Nanobody design against a MarR family regulator

The target is a DNA-binding transcriptional regulator of the MarR family from Microbacteriaceae. The site is mostly helical, with aromatic and aliphatic side chains among charged ones, and includes a few loop residues.

Target sequence: MSESVDDWPLGRLLSMAARLVEHSWNDALEQRGLTHAGLIALHFLDAGPLNQTELARSARVENQTMSRTVERLEREGLVRREADPRDRRRQIVSRTEAGTAAWASTRDLEAELFPRLEHPDHLRAQLIEIIHRSSEGRW

Starting nanobody: QVQLQESGGGLVQPGGSLRLSCAASGSTFFIYDMGWYRQAPGKQRELVAAITSGGSTDYADSVKGRFTISRDNAKNTVYLQMNSLKPEDTAVYYCTALFIPFLYGYWGQGTQVTVSS

Co-folded model of the target and the binder:
Amino acid sequence: MSESVDDWPLGRLLSMAARLVEHSWNDALEQRGLTHAGLIALHFLDAGPLNQTELARSARVENQTMSRTVERLEREGLVRREADPRDRRRQIVSRTEAGTAAWASTRDLEAELFPRLEHPDHLRAQLIEIIHRSSEGRW
Amino acid sequence: QVQLQESGGGLVQPGGSLRLSCAASGSTFFIYDMGWYRQAPGKQRELVAAITSGGSTDYADSVKGRFTISRDNAKNTVYLQMNSLKPEDTAVYYCTALFIPFLYGYWGQGTQVTVSS
Repeated sequence: MSESVDDWPLGRLLSMAARLVEHSWNDALEQRGLTHAGLIALHFLDAGPLNQTELARSARVENQTMSRTVERLEREGLVRREADPRDRRRQIVSRTEAGTAAWASTRDLEAELFPRLEHPDHLRAQLIEIIHRSSEGRW
Repeated sequence: QVQLQESGGGLVQPGGSLRLSCAASGSTFFIYDMGWYRQAPGKQRELVAAITSGGSTDYADSVKGRFTISRDNAKNTVYLQMNSLKPEDTAVYYCTALFIPFLYGYWGQGTQVTVSS
């Protein structure tokens, strides 16, 4: 007896489908020169410039990881680093116009990558029902 | 799209307390990591407190022991209880929401907190 996807219970199907869609999204980010940490950094920089230490804290990554992330973003022209006028040993990171455009371009990426389905509205309704039923203990 | 609305700011004397609220639109609030940031004039925005969708919290060193972040998923609201306020806490306080898997991120409009005699 082979184990086929057709025989999987709904919970396993849902878990596997979600992982595969997320993997495709992460692959598309990598093709754009982005990582999860990079995209998170661009989000926080939307509100204005930040130093690298604060970016690392906001993105919940090590300072070394954020330093590499900022280097990559700068190489891609998505952020700019400048010396802090108050303390020239510190770097202030800001988002460029290209960084703003890159962040915006990912807003619809999930929809572009999602598999084409015959009846997407029915799936949408069922997923919403699952989310509501699973998210509340008293509703 | 999620919209965030802060409230509860105001003028308070040093040593006083305020409770900030951030109400989120939409039925999916429980999936978001939430945070409070603040920005004083001429300074960069900084993290004050964060709470994950699972309830784990983190605080800036400058506010530990004085501020408490909490969430009420039934009311789609995150709170920041601020005690023992100091003039250095004067800033605009912003709420943020972040959903990591596909990185949906949002900022509120901010609420002013002024600590002054």

Numbering is sequential along each chain, not by an antibody scheme. All structures and binding outcomes here come from computation rather than measurement.

At the start, the nanobody's CDR3 lies against target W25, L39, I40 and H43, its framework meets target F44, A47 and S58, and CDR1 reaches target I131 and S135. Each step mutates the working design, the best so far, and is compared with it. Mutated residues are always the binder's, and the partners they touch are the target's.

The first step is A50→Y/F102→R. In CDR2, A50 only grazes R60, while F102 in CDR3 packs against V21, E22, W25 and E110. The pair is computed to be unfavorable. No reliable pose emerges, so the effect on contacts is unknown.

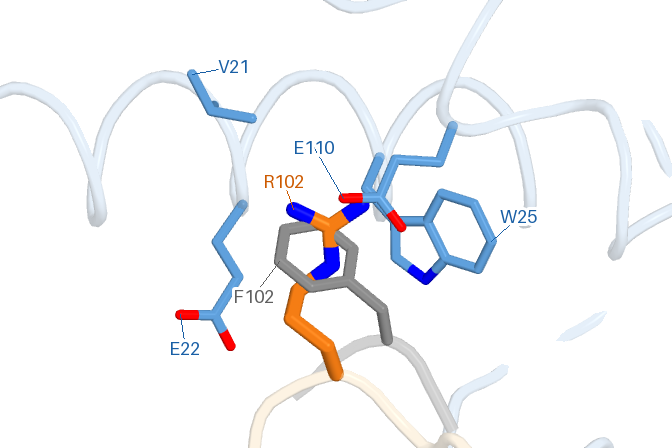
F102→R beside target V21, E22, W25 and E110, with the old side chain gray, the new one orange and target residues blue. Each close-up shows one of several predicted models, with close polar atoms joined by dashes; the text counts only contacts that most of the models share.

F30→I/F102→E replaces the same CDR3 ring along with F30 of CDR1, which rests on I131 and S135. The variant is expected to be a weaker binder. Its placement is uncertain, though a glutamate near E22 and E110 would plausibly be repelled.

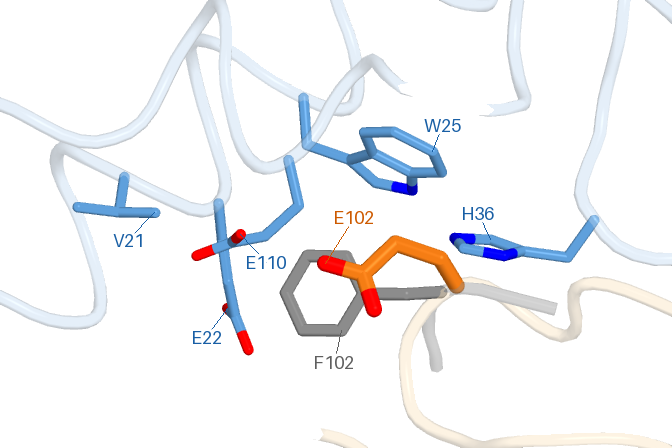
F102→E with target V21, E22, W25, H36 and E110.

I100→V/Y106→M changes two lightly engaged CDR3 residues: I100 brushes H36 and I40, and Y106 brushes H43. This is predicted to be damaging. There is no dependable pose, and such faint original contacts do not explain the loss.

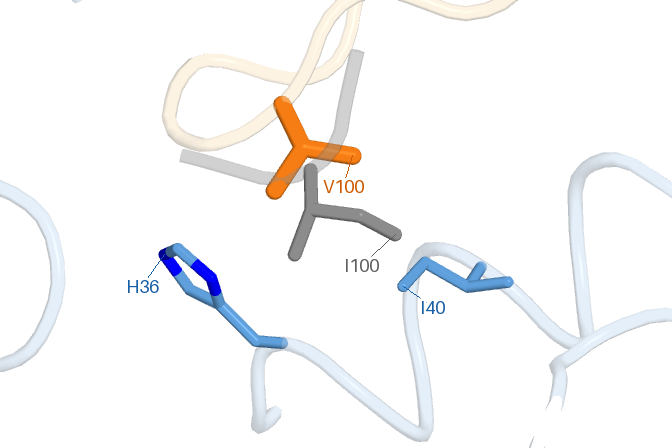
I100→V with target H36 and I40.

F102→I/Y104→N/Y106→N removes three CDR3 rings, which pack around W25, hydrogen-bond to E110 and graze H43, respectively. The result is computed to be unfavorable. The complex again cannot be modelled with confidence; losing so much aromatic surface at once may be the cause.

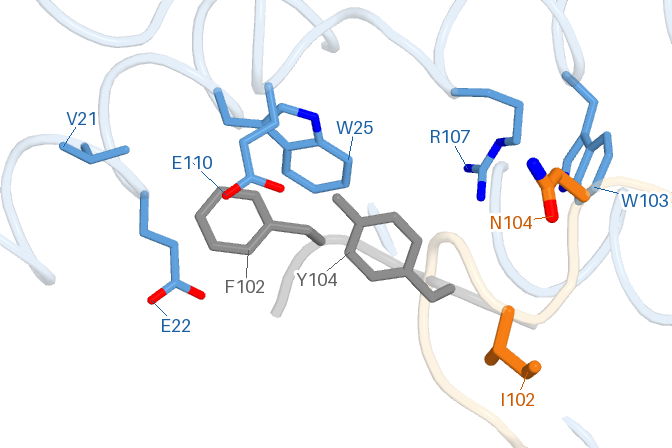
F102→I/Y104→N laid onto the earlier design's pose, with target V21, E22, W25, W103, R107 and E110.

Next comes F30→Q/A50→Y/Y106→W, at the residues lying on I131 and S135, near R60 and near H43. The combination is predicted to be advantageous and becomes the working design. Q30 hydrogen-bonds to S135 and R138, Y50 packs on R60, and W106 still only skims H43, while binder D58 loses its salt bridge to target R57. Glutamine may suit its polar neighbors, and tyrosine offers arginine a flat face, but no mutation can be credited alone.

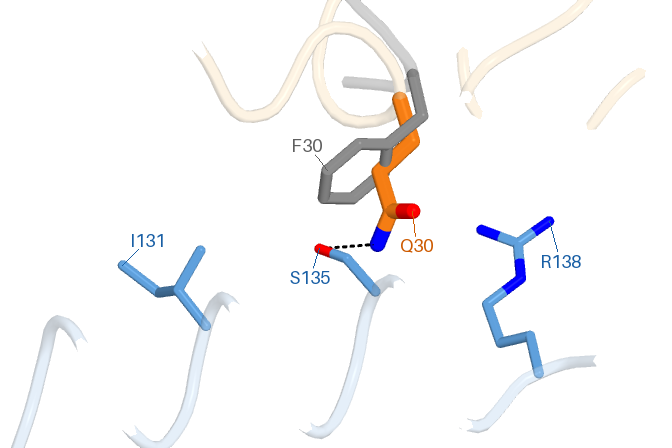
F30→Q with target I131, S135 and R138.

F102→R is then made by itself, replacing the ring against V21, E22, W25 and E110. A weaker binder is expected. Arginine forms salt bridges with E22 and E110 and still touches W25, but the V21 contact goes, as does a bond from binder Y37 to the target S58 backbone. Pairing charges apparently does not make up for the ring.

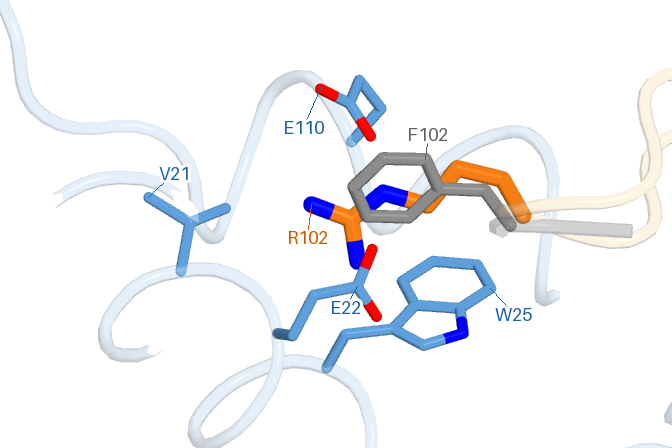
F102→R with target V21, E22, W25 and E110.

T96→Y/L103→W enlarges two CDR3 residues: T96 hydrogen-bonds to H43, and L103 sits on H36, L39 and I40. The pair is predicted to be tolerated, with no clear gain, and is not kept. Y96 packs on H43 and F44, and W103 adds a hydrogen bond to H36. Binder L98 and W107 lose contacts with H43, so gains and losses may cancel.

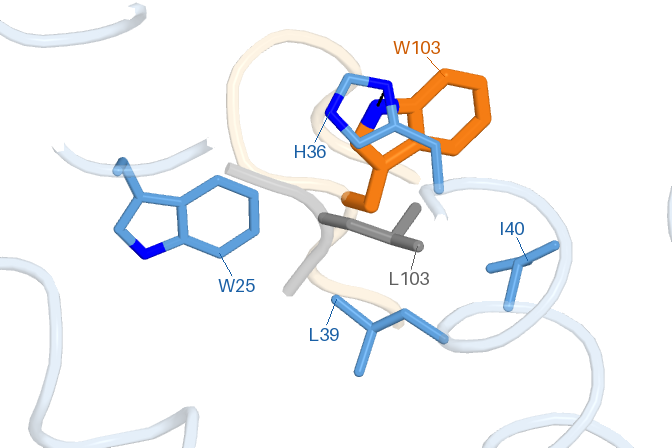
L103→W with target W25, H36, L39 and I40.

T52→N/L103→S changes that leucine again, together with a CDR2 threonine that barely reaches R60. This is computed to be strongly favorable, and both mutations are carried forward. N52 has no steady partner, whereas S103 hydrogen-bonds to H36 and keeps touching L39 and I40. Binder Y104 now packs on W25, and the backbone of binder F102 bonds to it. The smaller residue may let the loop settle closer.

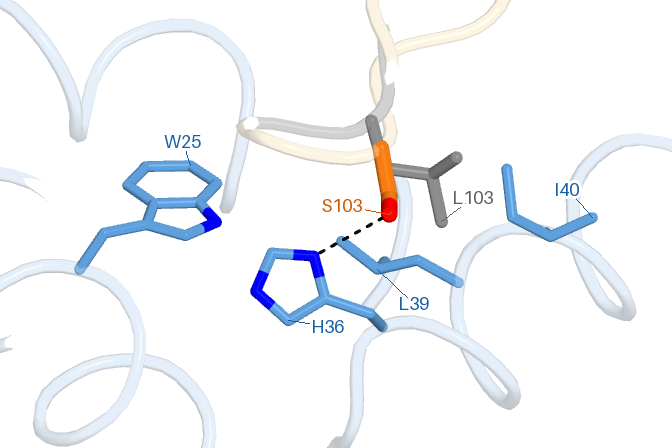
L103→S with target W25, H36, L39 and I40.

In L98→F/I100→A/Y104→S, all in CDR3, L98 starts on I40 and H43, I100 near H36, and Y104 on W25 and E110, with a hydrogen bond to the latter. The set is predicted to be damaging. F98 adds contact with F44 and A100 stays marginal, but S104 hardly reaches W25 and leaves E110. Serine may be too short here.

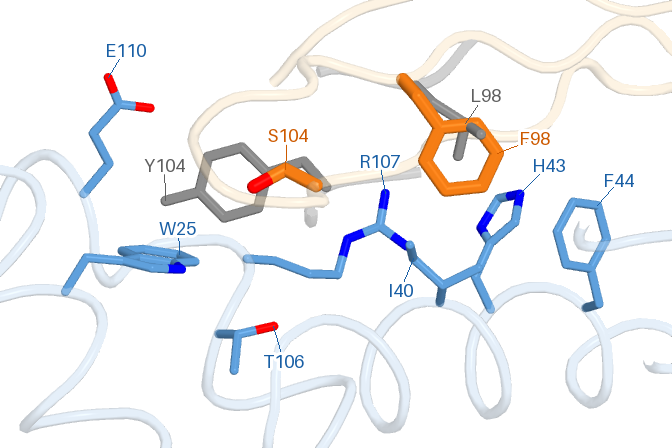
L98→F/Y104→S with target W25, I40, H43, F44, T106, R107 and E110.

G54→A/D58→N/F102→Y involves a CDR2 glycine with no steady contact, a CDR2 aspartate now salt-bridged to R60, and the ring on E22, W25 and E110. The outcome is computed to be about neutral, and the working design stands. A54 finds no partner, N58 gives up the salt bridge, and Y102 keeps the phenylalanine's contacts. Either ring seems to serve, and the bridge appears dispensable in this combination.

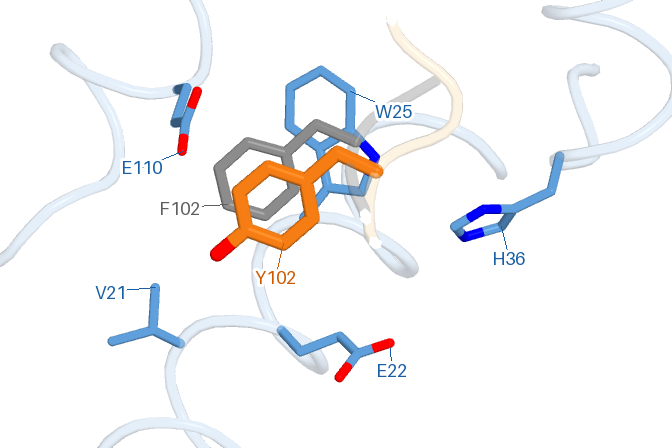
F102→Y with target V21, E22, W25, H36 and E110.

Y104→Q alone replaces the tyrosine that lies on W25 and bonds to E110. The variant is expected to be a stronger binder and becomes the working design. Q104 keeps the W25 packing and bonds instead to the backbone of target T106, while binder W106 comes to rest on target R107. Glutamine seems long enough to reach W25, with an amide suited to the nearby backbone.

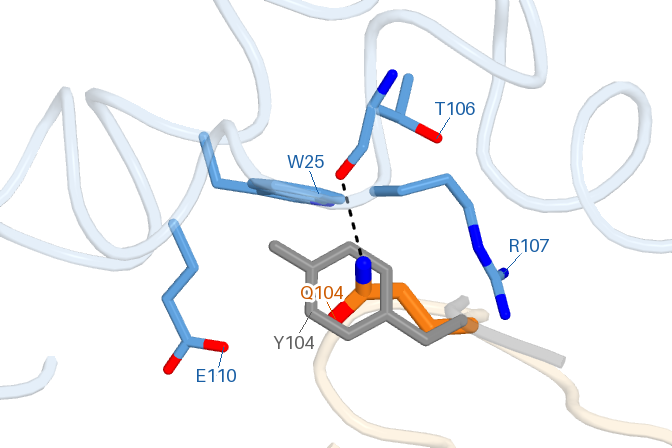
Y104→Q with target W25, T106, R107 and E110.

S103→L restores leucine where serine bonds to H36 and contacts L39 and I40. The prediction is that this is highly damaging. Leucine packs on all three and on W25, but the H36 bond disappears, and binder Q104 and the backbone of binder F102 lose their hold on W25. This points to serine as the main source of the earlier large gain.

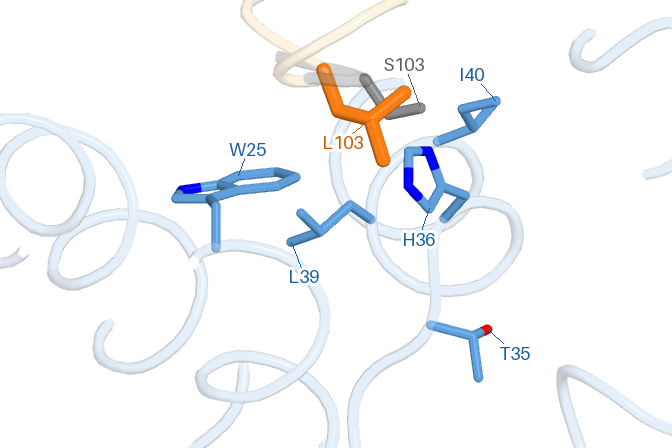
S103→L with target W25, T35, H36, L39 and I40.

F102→L/S103→I puts aliphatic side chains in place of the ring on E22, W25 and E110 and the serine bonded to H36. It is computed to be very unfavorable. L102 loses E22 and the backbone bond to W25; I103 gains a backbone bond to R107 but has none to H36. Either change could be responsible.

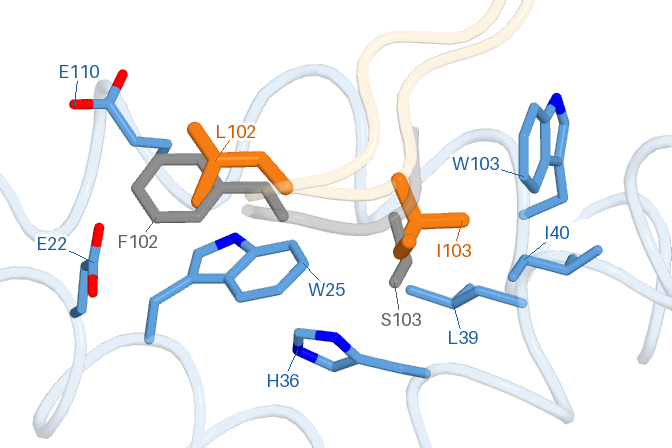
F102→L/S103→I with target E22, W25, H36, L39, I40, W103 and E110.

P101→I/F102→R/G105→L alters a proline grazing E22 and H36, the ring on W25, and a glycine whose backbone bonds to R107. A much weaker binder is expected. I101 remains peripheral, R102 pairs with E110 but loses the backbone bond to W25, and L105 lies on H43 and F44. Binder T96 and L98 both lose H43, suggesting that the new leucine displaces them.

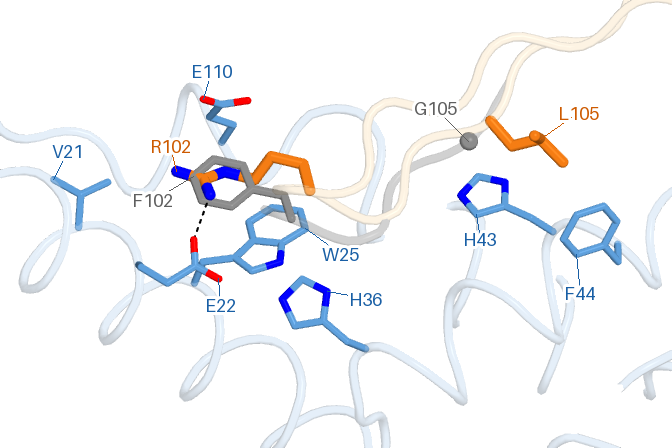
F102→R/G105→L with target V21, E22, W25, H36, H43, F44 and E110.

S103→F places a ring at the serine that bonds to H36 beside L39 and I40. This is predicted to be severely damaging. Phenylalanine touches the same three residues without the hydrogen bond, so nonpolar bulk appears a poor substitute for the small hydroxyl group.

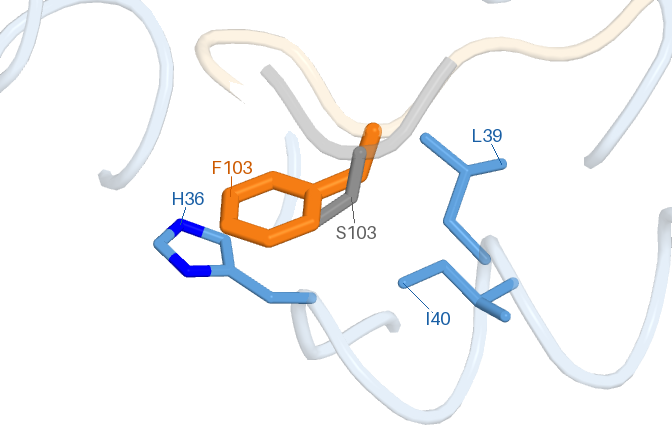
S103→F with target H36, L39 and I40.

Q30→F/S103→F makes that mutation again and also replaces the glutamine bonded to S135. The pair is computed to be strongly unfavorable. F30 packs on S135 and R138, and both positions lose their hydrogen bonds. Since F103 alone gives a large drop, the effect of F30 is unclear.

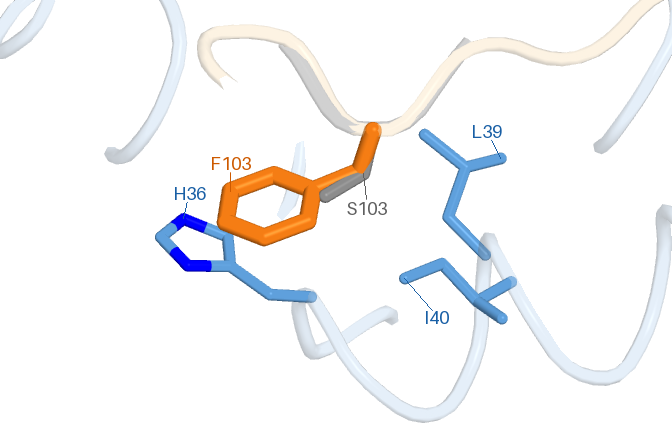
S103→F with target H36, L39 and I40.

Y50→W/W106→Q changes the rings resting on R60 and R107, respectively. The variant is expected to be a far weaker binder. W50 still packs on R60, but Q106 leaves R107 and only brushes H43. Binder P101 gains contacts, while framework Q44 loses its bonds to target N51. Lost packing on R107 may matter, though the mutations are not tested separately.

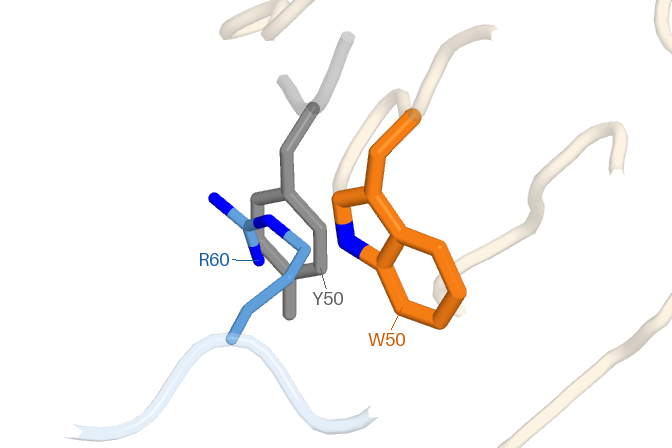
Y50→W with target R60.

Y50→A/S103→L/G105→L removes the ring on R60, the serine bonded to H36 and the glycine bonded to R107. The prediction is heavily unfavorable. No trustworthy pose is obtained, and leucine at 103, already costly alone, could account for much of the loss.

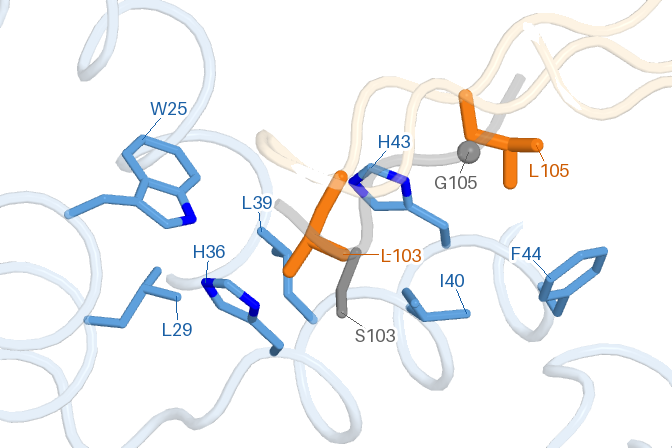
S103→L/G105→L with target W25, L29, H36, L39, I40, H43 and F44.

The best design carries F30→Q/A50→Y/T52→N/L103→S/Y104→Q/Y106→W. It has a confidently modelled interface and is expected to be a much stronger binder than the start.

Final sequence: QVQLQESGGGLVQPGGSLRLSCAASGSTFQIYDMGWYRQAPGKQRELVAYINSGGSTDYADSVKGRFTISRDNAKNTVYLQMNSLKPEDTAVYYCTALFIPFSQGWWGQGTQVTVSS

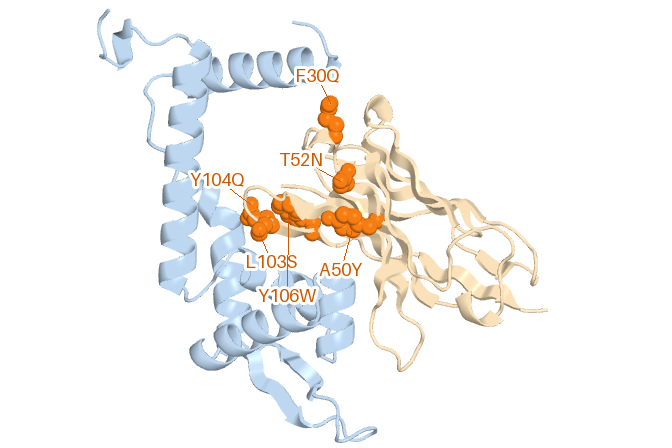
The final complex, with the target pale blue, the binder pale orange and side chains that differ from the start as orange spheres.

The predictions favor a CDR3 that combines aromatic packing with well-placed polar groups. They support an aromatic ring at binder 102 against target W25, a small serine at 103 bonded to target H36, and glutamine at 104 between target W25 and the T106 backbone. With evidence only from combined mutations, they also favor binder G105 and W106 at target R107, Q30 at target S135 and Y50 on target R60. Binder T96, L98 and W107 hold target H43, with W107 and Y37 covering target F44. The clearest things to avoid are leucine or phenylalanine at binder 103 and arginine at 102, despite the acidic residues nearby; a bulky residue at 105 is also suspect.